The target is a bacterial HEPN domain-containing protein.

Target sequence: MSAARILKMNRKDLQILAETRLSEAQALLKARKYSGAYYLAGYAVECALKACIAKQIKRYEFPDKKRVNDSYTHNLKDLLVLSSLNQALGDRCVADRTFRANWDLVTQWSEKSRYELADRAKTRELISAIMDSNSGVMPWVKQRW

Starting minibinder sequence: QLPPEYQKPIEPDPETGGLKVLEPMLNDASARDVRALIRKAEELLAEGPAVEALRRNIRLLRRVLRIVEEEEAAAQ

Modelled complex:
């Protein structure tokens, strides 16, 4: 039942996981473990967008097989579309160029980063784009998850 | 002359390195204005101790500059 595996964690579990992964990324950054911090920070955003998708599935009452299968992706732009947030994203990007710059940077992350080395500069830049209180991606997603 | 609240130094967030003070200015800034902000930030970096948060802010401003340049080119 591969389609059912995307739903093994509910919306609340995914919210908790996103916050946990981001907290762990910050701890690794403080410990100068940059590659682990980089990977977990991007993964936190993936979890947060999956929480938004889980929210939409509950809204429809009957999950669409295609929608469930499509949510197996790790591509953050695809997850954003599946979460039905693309209009809200566009509106925010027009209103806030810093947010657009942060979103553009964050979407360059992929799960393949677990096979890559990241340095301090790359890691701190990603975490800044995710966490910034005014224009960070994570605060924005959390208002909608 | 910029209002007093915009004359303060760029002030990075110690945990994230984000820009806190100038974000409202960036939404209405021209490419010329963003280039001037980058020059100011580079002068601050050259005059004082190297601060990684300031370097990240400069990298962010360069990403914003590309967005503004794109918008200006599209408007021509």
């Amino acid at each position: 039942m591969s389609a059912a595996r995307i739903l093994k964690m509910n919306r609340k579990d995914l919210q908790i996981l996103a916050e946990t992964r981001l907290s762990e990324a910050q701890a690794l950054l403080k410990a100068r473990k940059y590659s682990g911090a980089y990977y977990l920070a991007g993964y936190a955003v993936e979890c947060a967008l999956k929480a938004c998708i889980a929210k939409q599935i509950k809204r429809y009452e009957f999950p669409d097989k295609k929608r469930v299968n499509d949510s197996y992706t790790h591509n953050l732009k695809d997850l954003l579309v599946l979460s039905s947030l693309n209009q809200a994203l566009g509106d925010r990007c027009v209103a806030d160029r810093t947010f657009r710059a942060n979103w553009d940077l964050v979407t360059q992350w992929s799960e393949k980063s677990r096979y890559e080395l990241a340095d301090r500069a790359k890691t701190r830049e990603l975490i800044s784009a995710i966490m910034d209180s005014n224009s960070g991606v994570m605060p924005w997603v959390k208002q909608r998850w | 002359q910029l209002p007093p609240e915009y004359q303060k130094p760029i002030e990075p967030d110690p945990e994230t390195g984000g820009l806190k003070v100038l974000e409202p200015m960036l939404n209405d800034a021209s490419a010329r204005d963003v280039r001037a902000l980058i020059r100011k930030a580079e002068e601050l970096l050259a005059e004082g101790p190297a601060v990684e948060a300031l370097r990240r802010n400069i990298r962010l401003l360069r990403r914003v500059l590309r967005i503004v340049e794109e918008e200006e080119a599209a408007a021509q």

All structures here are modeled and nothing is measured, so read every effect on binding as a prediction.

## Mutant 1: position 28

Q: Does changing the binder's Asp28 to Arg strengthen predicted binding?

A: Yes, it does. The contacts don't explain why: this first-helix residue only grazes the target's Arg97 with either side chain, and the binder's Glu23 stops packing against the target's Thr98. This mutant becomes the running best.

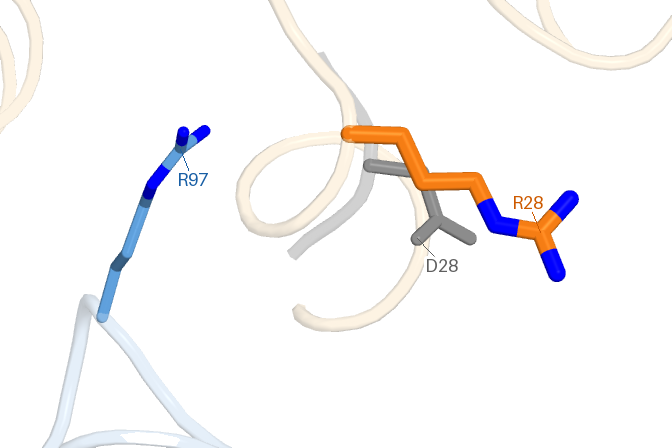
Asp28 to Arg near Arg97, with the old side chain in gray, the new one in orange and target residues in blue. Each close-up shows one of several predicted models, with close polar atoms joined by dashes; the discussion ignores those that don't recur across predictions.

## Mutant 2: positions 23 and 68

Q: Is Glu23 to Pro with Val68 to Leu a gain, a loss or neutral?

A: A predicted loss. Pro23, in the first helix, gives up glutamate's hydrogen bond to the target's Ser135 and only brushes the surface. Leu68, in the third helix, packs against the target's Arg97 as valine did. Either mutation could be responsible, and neither is kept.

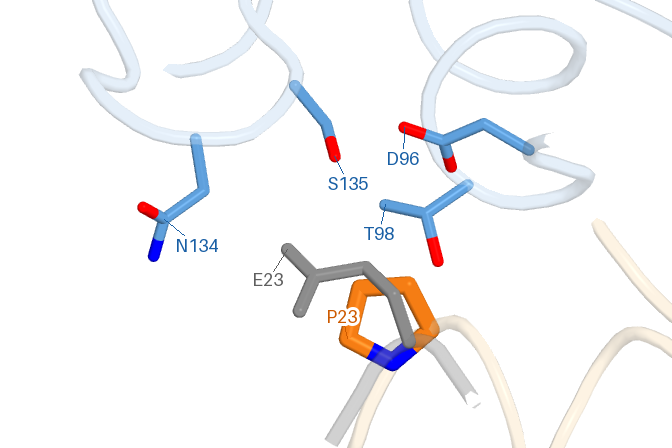
Glu23 to Pro, with the target's Asp96, Thr98, Asn134 and Ser135.

## Mutant 3: position 70

Q: Does binding survive Glu70 to Ile intact?

A: No, predicted binding weakens sharply, and the binder has no reliable placement. Glu70, on the third helix, forms a salt bridge with the target's Arg100. Uncharged isoleucine cannot, which suggests that this charge pair matters.

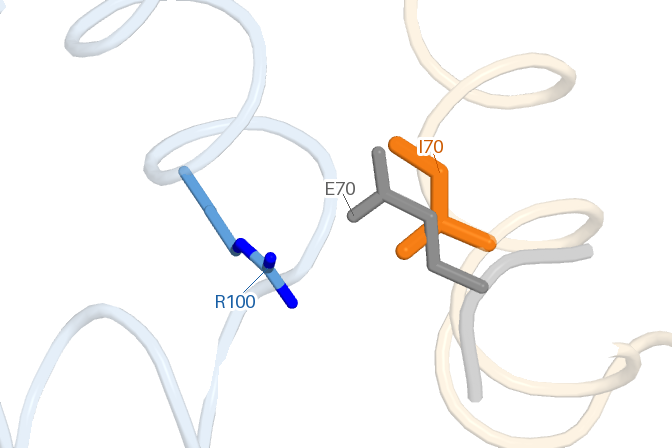
Glu70 to Ile beside the target's Arg100.

## Mutant 4: positions 67 and 70

Q: Does Ile67 to Thr with Glu70 to Tyr improve on the running best?

A: No, it's a big step backward in predicted binding, with no dependable bound structure. Ile67, also on the third helix, normally packs against the target's Arg100 and Ala101. Threonine offers less nonpolar surface, and tyrosine lacks the charge that pairs with Arg100. Their effects can't be separated.

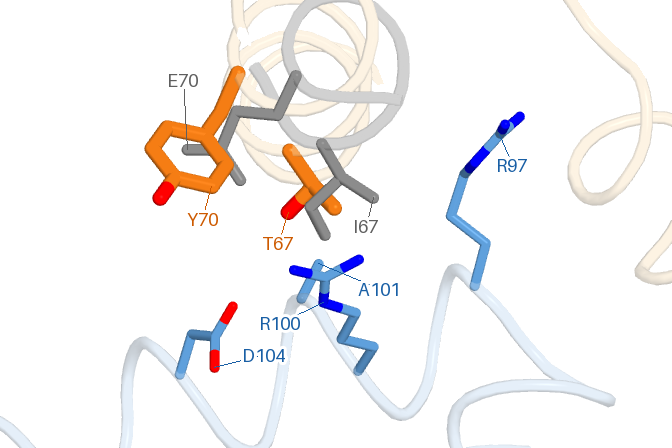
Ile67 to Thr and Glu70 to Tyr, with the target's Arg97, Arg100, Ala101 and Asp104.

## Mutant 5: position 63

Q: Does Arg63 to Phe improve binding, or is it a liability?

A: It's a severe predicted liability, leaving the binder's position uncertain. From the third helix, Arg63 hydrogen-bonds to the target's Asn102 and Ala101 backbone, packs against Leu105 and Glu125, and forms a salt bridge with Glu125. Phenylalanine might supply packing, but none of that polar chemistry.

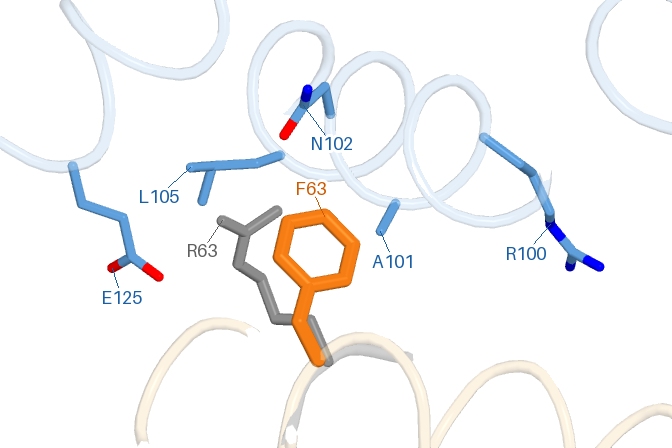
Arg63 to Phe, overlaid on the earlier design's pose, with the target's Ala101, Asn102, Leu105 and Glu125.

## Mutant 6: positions 26 and 67

Q: True or false: Leu26 to Phe with Ile67 to Arg strengthens binding.

A: False; predicted binding gets much weaker, and no convincing complex emerges. Leu26, in the first helix, hydrogen-bonds to the target's Arg97 through its backbone, which a larger side chain might shift. Arg67 would put a positive charge where isoleucine packs against the target's Arg100. Either could be at fault.

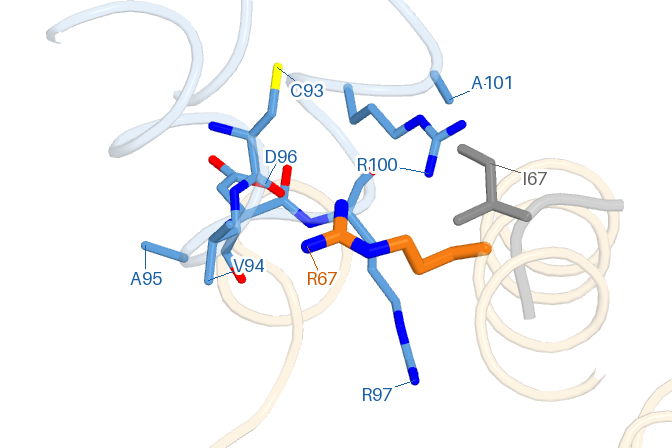
Ile67 to Arg, overlaid on the earlier design's pose, with the target's Arg97, Arg100 and Ala101.

## Mutant 7: position 59

Q: Does Arg59 to Trp tighten the binder's hold on the target?

A: No, predicted binding gets weaker. Arg59, on the third helix, packs against the target's Glu125 and forms a salt bridge with it. Tryptophan keeps the packing, hydrogen-bonds to Glu125 and reaches the target's Leu105. Even so, a neutral ring seems to suit this acidic neighbor less than a flexible, positive side chain.

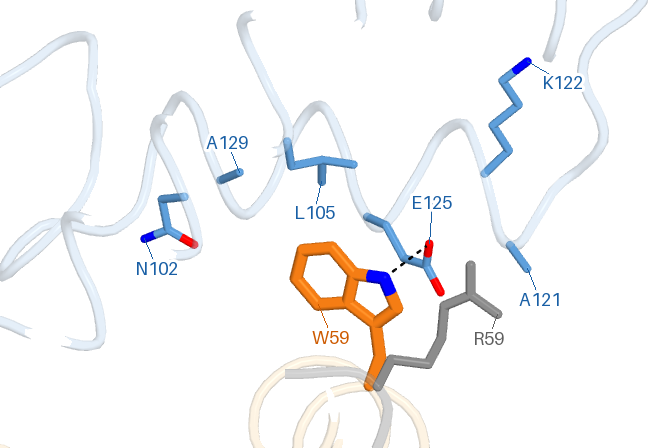
Arg59 to Trp, with the target's Leu105, Ala121 and Glu125.

## Mutant 8: position 60

Q: Gain, loss or neutral: how should we label Leu60 to Ala?

A: A large predicted loss. Leu60 reaches from the third helix to pack against the target's Thr98, while alanine makes no lasting contact. The binder's Arg63 also loses its hydrogen bond to the target's Ala101 backbone, so leucine may help seat this stretch of helix.

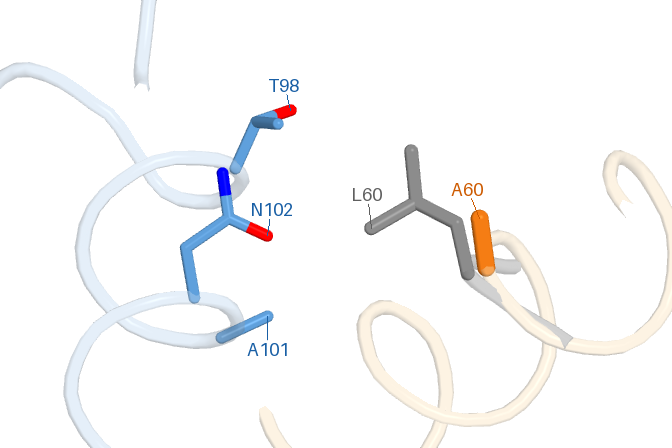
Leu60 to Ala, with the target's Thr98, Ala101 and Asn102.

## Mutant 9: position 60

Q: Does binding come through Leu60 to Arg intact?

A: No, it is predicted to weaken greatly. Arginine forms a salt bridge with the target's Asp132, but the packing on Thr98 goes, and the binder's Arg63 no longer rests on the target's Leu105. The charge pair apparently can't replace leucine's nonpolar fit.

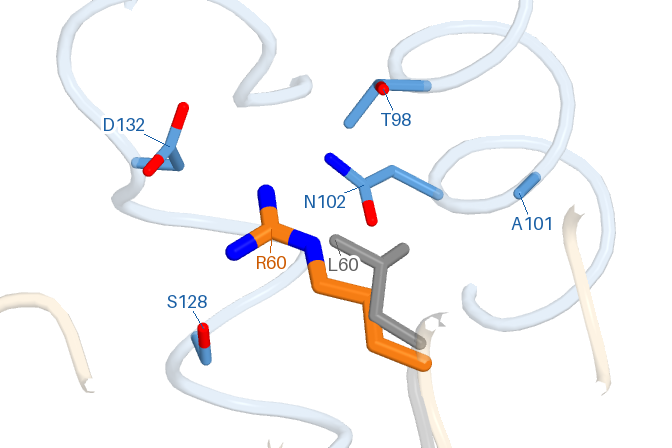
Leu60 to Arg, with the target's Thr98, Ala101 and Asp132.

## Mutant 10: position 67

Q: Is Ile67 to Phe an improvement over the running best?

A: No, it's a major predicted setback, with no trustworthy placement for the binder. Both side chains are hydrophobic, so shape probably matters: a broad, rigid ring may not fit where isoleucine meets the target's Arg100 and Ala101.

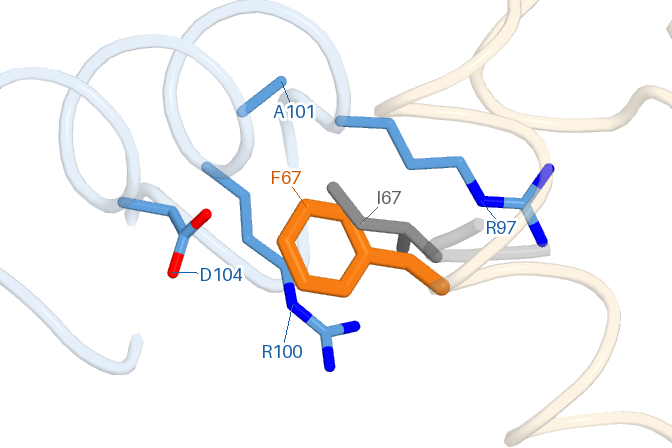
Ile67 to Phe, with the target's Arg97, Arg100, Ala101 and Asp104.

## Mutant 11: positions 63 and 71

Q: Is Arg63 to Phe with Glu71 to Asp a help or a liability?

A: A serious liability for predicted binding, and the bound structure is uncertain. Aspartate keeps the charge that Glu71, on the third helix, offers the target's Arg97, with a shorter reach. Phe63 alone already does severe damage, so we learn little about Asp71.

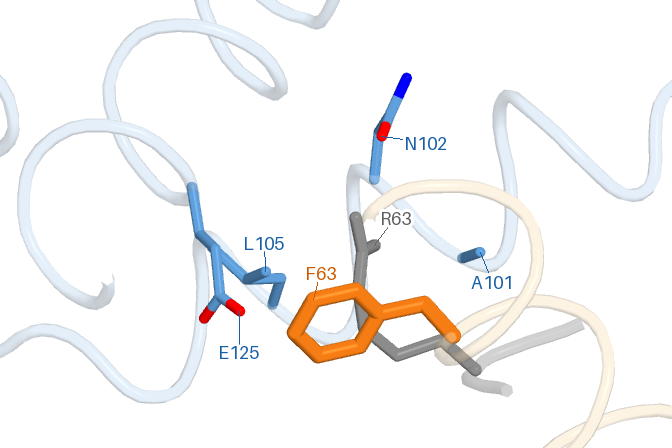
Arg63 to Phe, with the target's Ala101, Asn102, Leu105 and Glu125.

## Mutant 12: positions 23 and 59

Q: True or false: Glu23 to Lys with Arg59 to Lys strengthens binding.

A: True, predicted binding improves. Glu23 sits near the target's similarly charged Asp132. Lys23 instead packs against the target's Asp96 and forms a salt bridge with it, keeping the hydrogen bond to Ser135, though it lies near the positive Arg92.

Lys59 still packs against the target's Glu125 but loses the salt bridge, and the binder's Glu52 gains packing on the target's Arg120. Better charge matching at 23 is plausible, but neither mutation can take sole credit. Both join the running best.

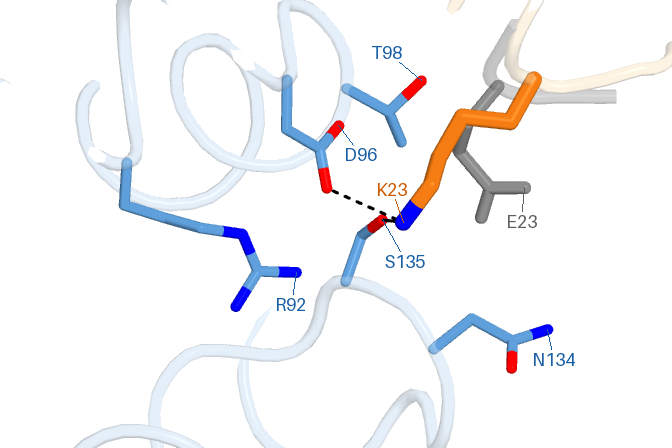
Glu23 to Lys, with the target's Arg92, Asp96 and Ser135.

## Mutant 13: positions 28 and 59

Q: Does Arg28 to Asp with Lys59 to Phe strengthen binding?

A: No, predicted binding gets weaker. Position 28 still only skims the target's Arg97, while Phe59 packs against its Leu105 and Glu125. The binder's Glu52 and Arg56 lose their packing on the target's Arg120 and Arg124, respectively. This mutant undoes an earlier gain and puts another ring at 59, so both mutations may contribute.

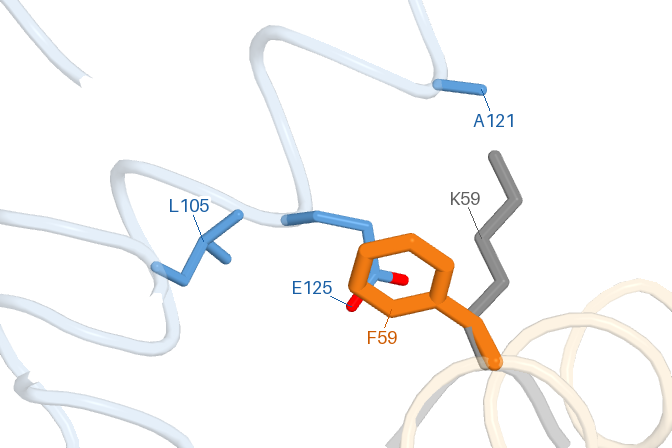
Lys59 to Phe, with the target's Leu105, Ala121 and Glu125.

## Mutant 14: position 29

Q: Does Ala29 to Gln count as a gain, a loss or neutral?

A: A large predicted loss. This loop residue keeps its backbone hydrogen bond to the target's Arg97, so the contacts leave the drop unexplained. The loop may simply need a small side chain here.

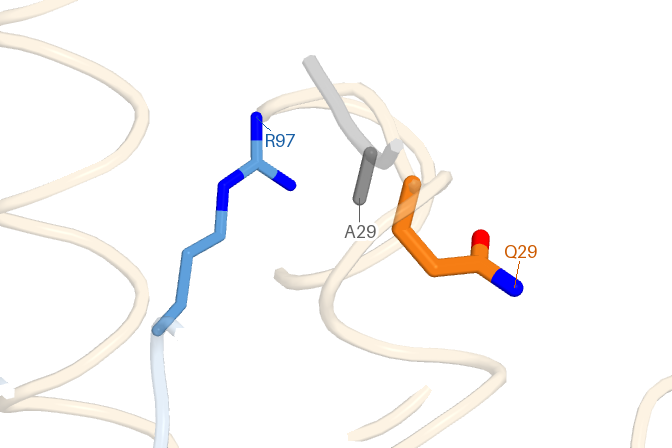
Ala29 to Gln beside the target's Arg97.

## Mutant 15: position 68

Q: Does binding survive Val68 to Lys intact?

A: No, predicted binding falls steeply. Valine packs against the target's Arg97, whereas lysine hardly reaches it. The binder's Leu26, Asn27 and Ala29 all lose their backbone hydrogen bonds to Arg97, although Asn27 gains a different hydrogen bond to it. Swapping a nonpolar support for a like charge probably unsettles that arginine.

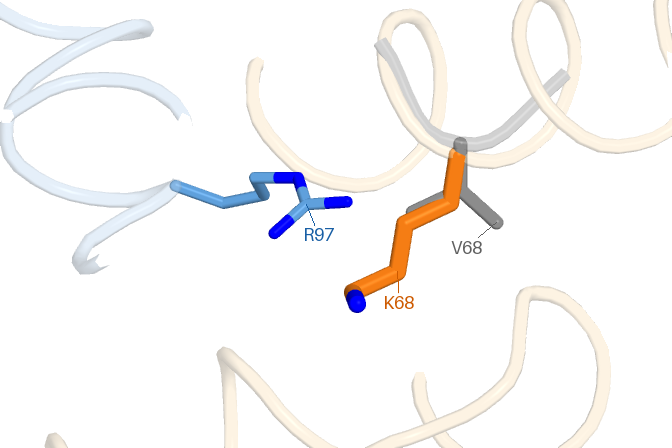
Val68 to Lys beside the target's Arg97.

## Mutant 16: position 56

Q: Is Arg56 to Asp an improvement over the running best?

A: Yes, a predicted improvement. Arg56, on the third helix, packs against the target's Arg124, putting two positive charges together. Aspartate turns that repulsion into a salt bridge, the likely source of the gain. The binder's Arg63 also gains packing on the target's Glu125. Asp56 joins the running best.

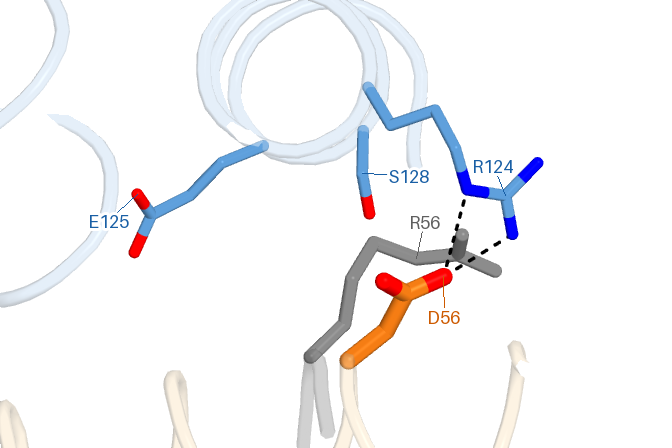
Arg56 to Asp, with the target's Arg124, Glu125 and Ser128.

## Mutant 17: position 60

Q: Does Leu60 to Tyr improve binding, or is it a liability?

A: It's a heavy predicted liability. Tyrosine packs against the target's Thr98 and Ala101 and hydrogen-bonds to the Thr98 backbone. The binder's Leu26 now touches Thr98 too, but its Asn27 loses a hydrogen bond to the target's Ala95 backbone. Despite the added contacts, the ring's bulk may push the first helix out of position.

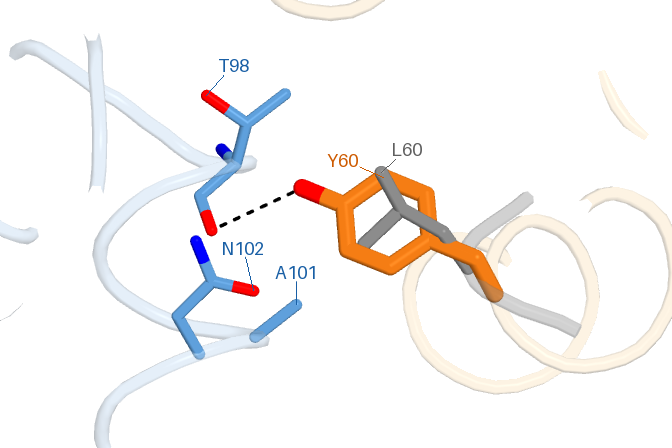
Leu60 to Tyr, with the target's Thr98, Ala101 and Asn102.

## Mutant 18: position 71

Q: True or false: Glu71 to Tyr strengthens binding.

A: False; predicted binding is essentially unchanged. Tyrosine trades the salt bridge with the target's Arg97 for packing against it and a hydrogen bond to the target's Arg100. The exchange appears roughly even, and Glu71 stays.

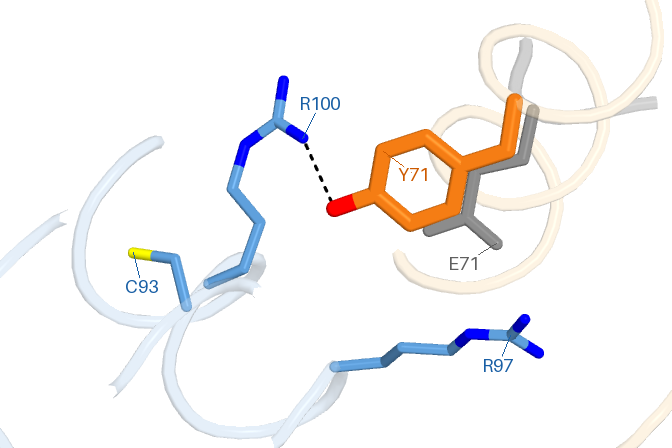
Glu71 to Tyr, with the target's Cys93, Arg97 and Arg100.

## Mutant 19: position 52

Q: Does Glu52 to Asp strengthen binding?

A: No, predicted binding stays about the same. Glu52, on the third helix, forms salt bridges with the target's Arg120 and Arg124. The shorter aspartate keeps the bridge to Arg120 and the packing on Arg124, which seems sufficient. Glu52 stays.

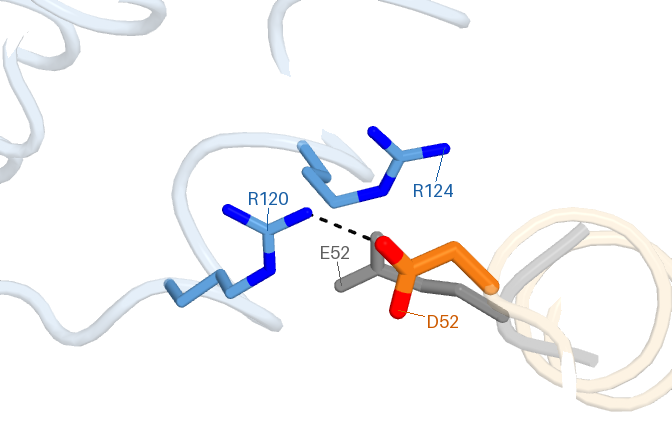
Glu52 to Asp, with the target's Arg120 and Arg124.

## What this target wants

The overall best is mutant 16, which carries Glu23 to Lys, Asp28 to Arg, Arg56 to Asp and Arg59 to Lys. It is predicted to bind far better than the starting design, with a confidently modeled interface.

Final sequence: QLPPEYQKPIEPDPETGGLKVLKPMLNRASARDVRALIRKAEELLAEGPAVEALRDNIKLLRRVLRIVEEEEAAAQ

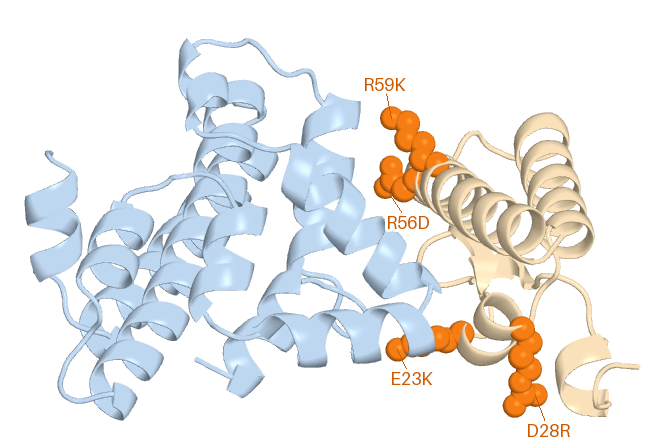
The final complex, with the target in pale blue, the binder in pale orange and side chains that differ from the start as orange spheres.

The predictions favor acidic binder residues at 52, 56 and 70, facing the target's Arg120, Arg124 and Arg100. They favor Arg63 for its network around the target's Ala101, Asn102, Leu105 and Glu125. Lys23 near the target's Asp96 and Lys59 near its Glu125 are supported as a pair, and Arg28 helps for no evident reason.

They also favor compact hydrophobic side chains on the binder: Leu60 on the target's Thr98, Ile67 on its Arg100 and Ala101, and Val68 on its Arg97. That arginine is held by the backbone of binder residues 26, 27 and 29, with alanine preferred at 29, and by either glutamate or tyrosine at 71.

The modeled outcomes argue against aromatic rings at binder positions 59, 60, 63 and 67, against shrinking or charging Leu60, and against a positive charge at 56 or 68. A new contact appears to help only when the existing fit survives.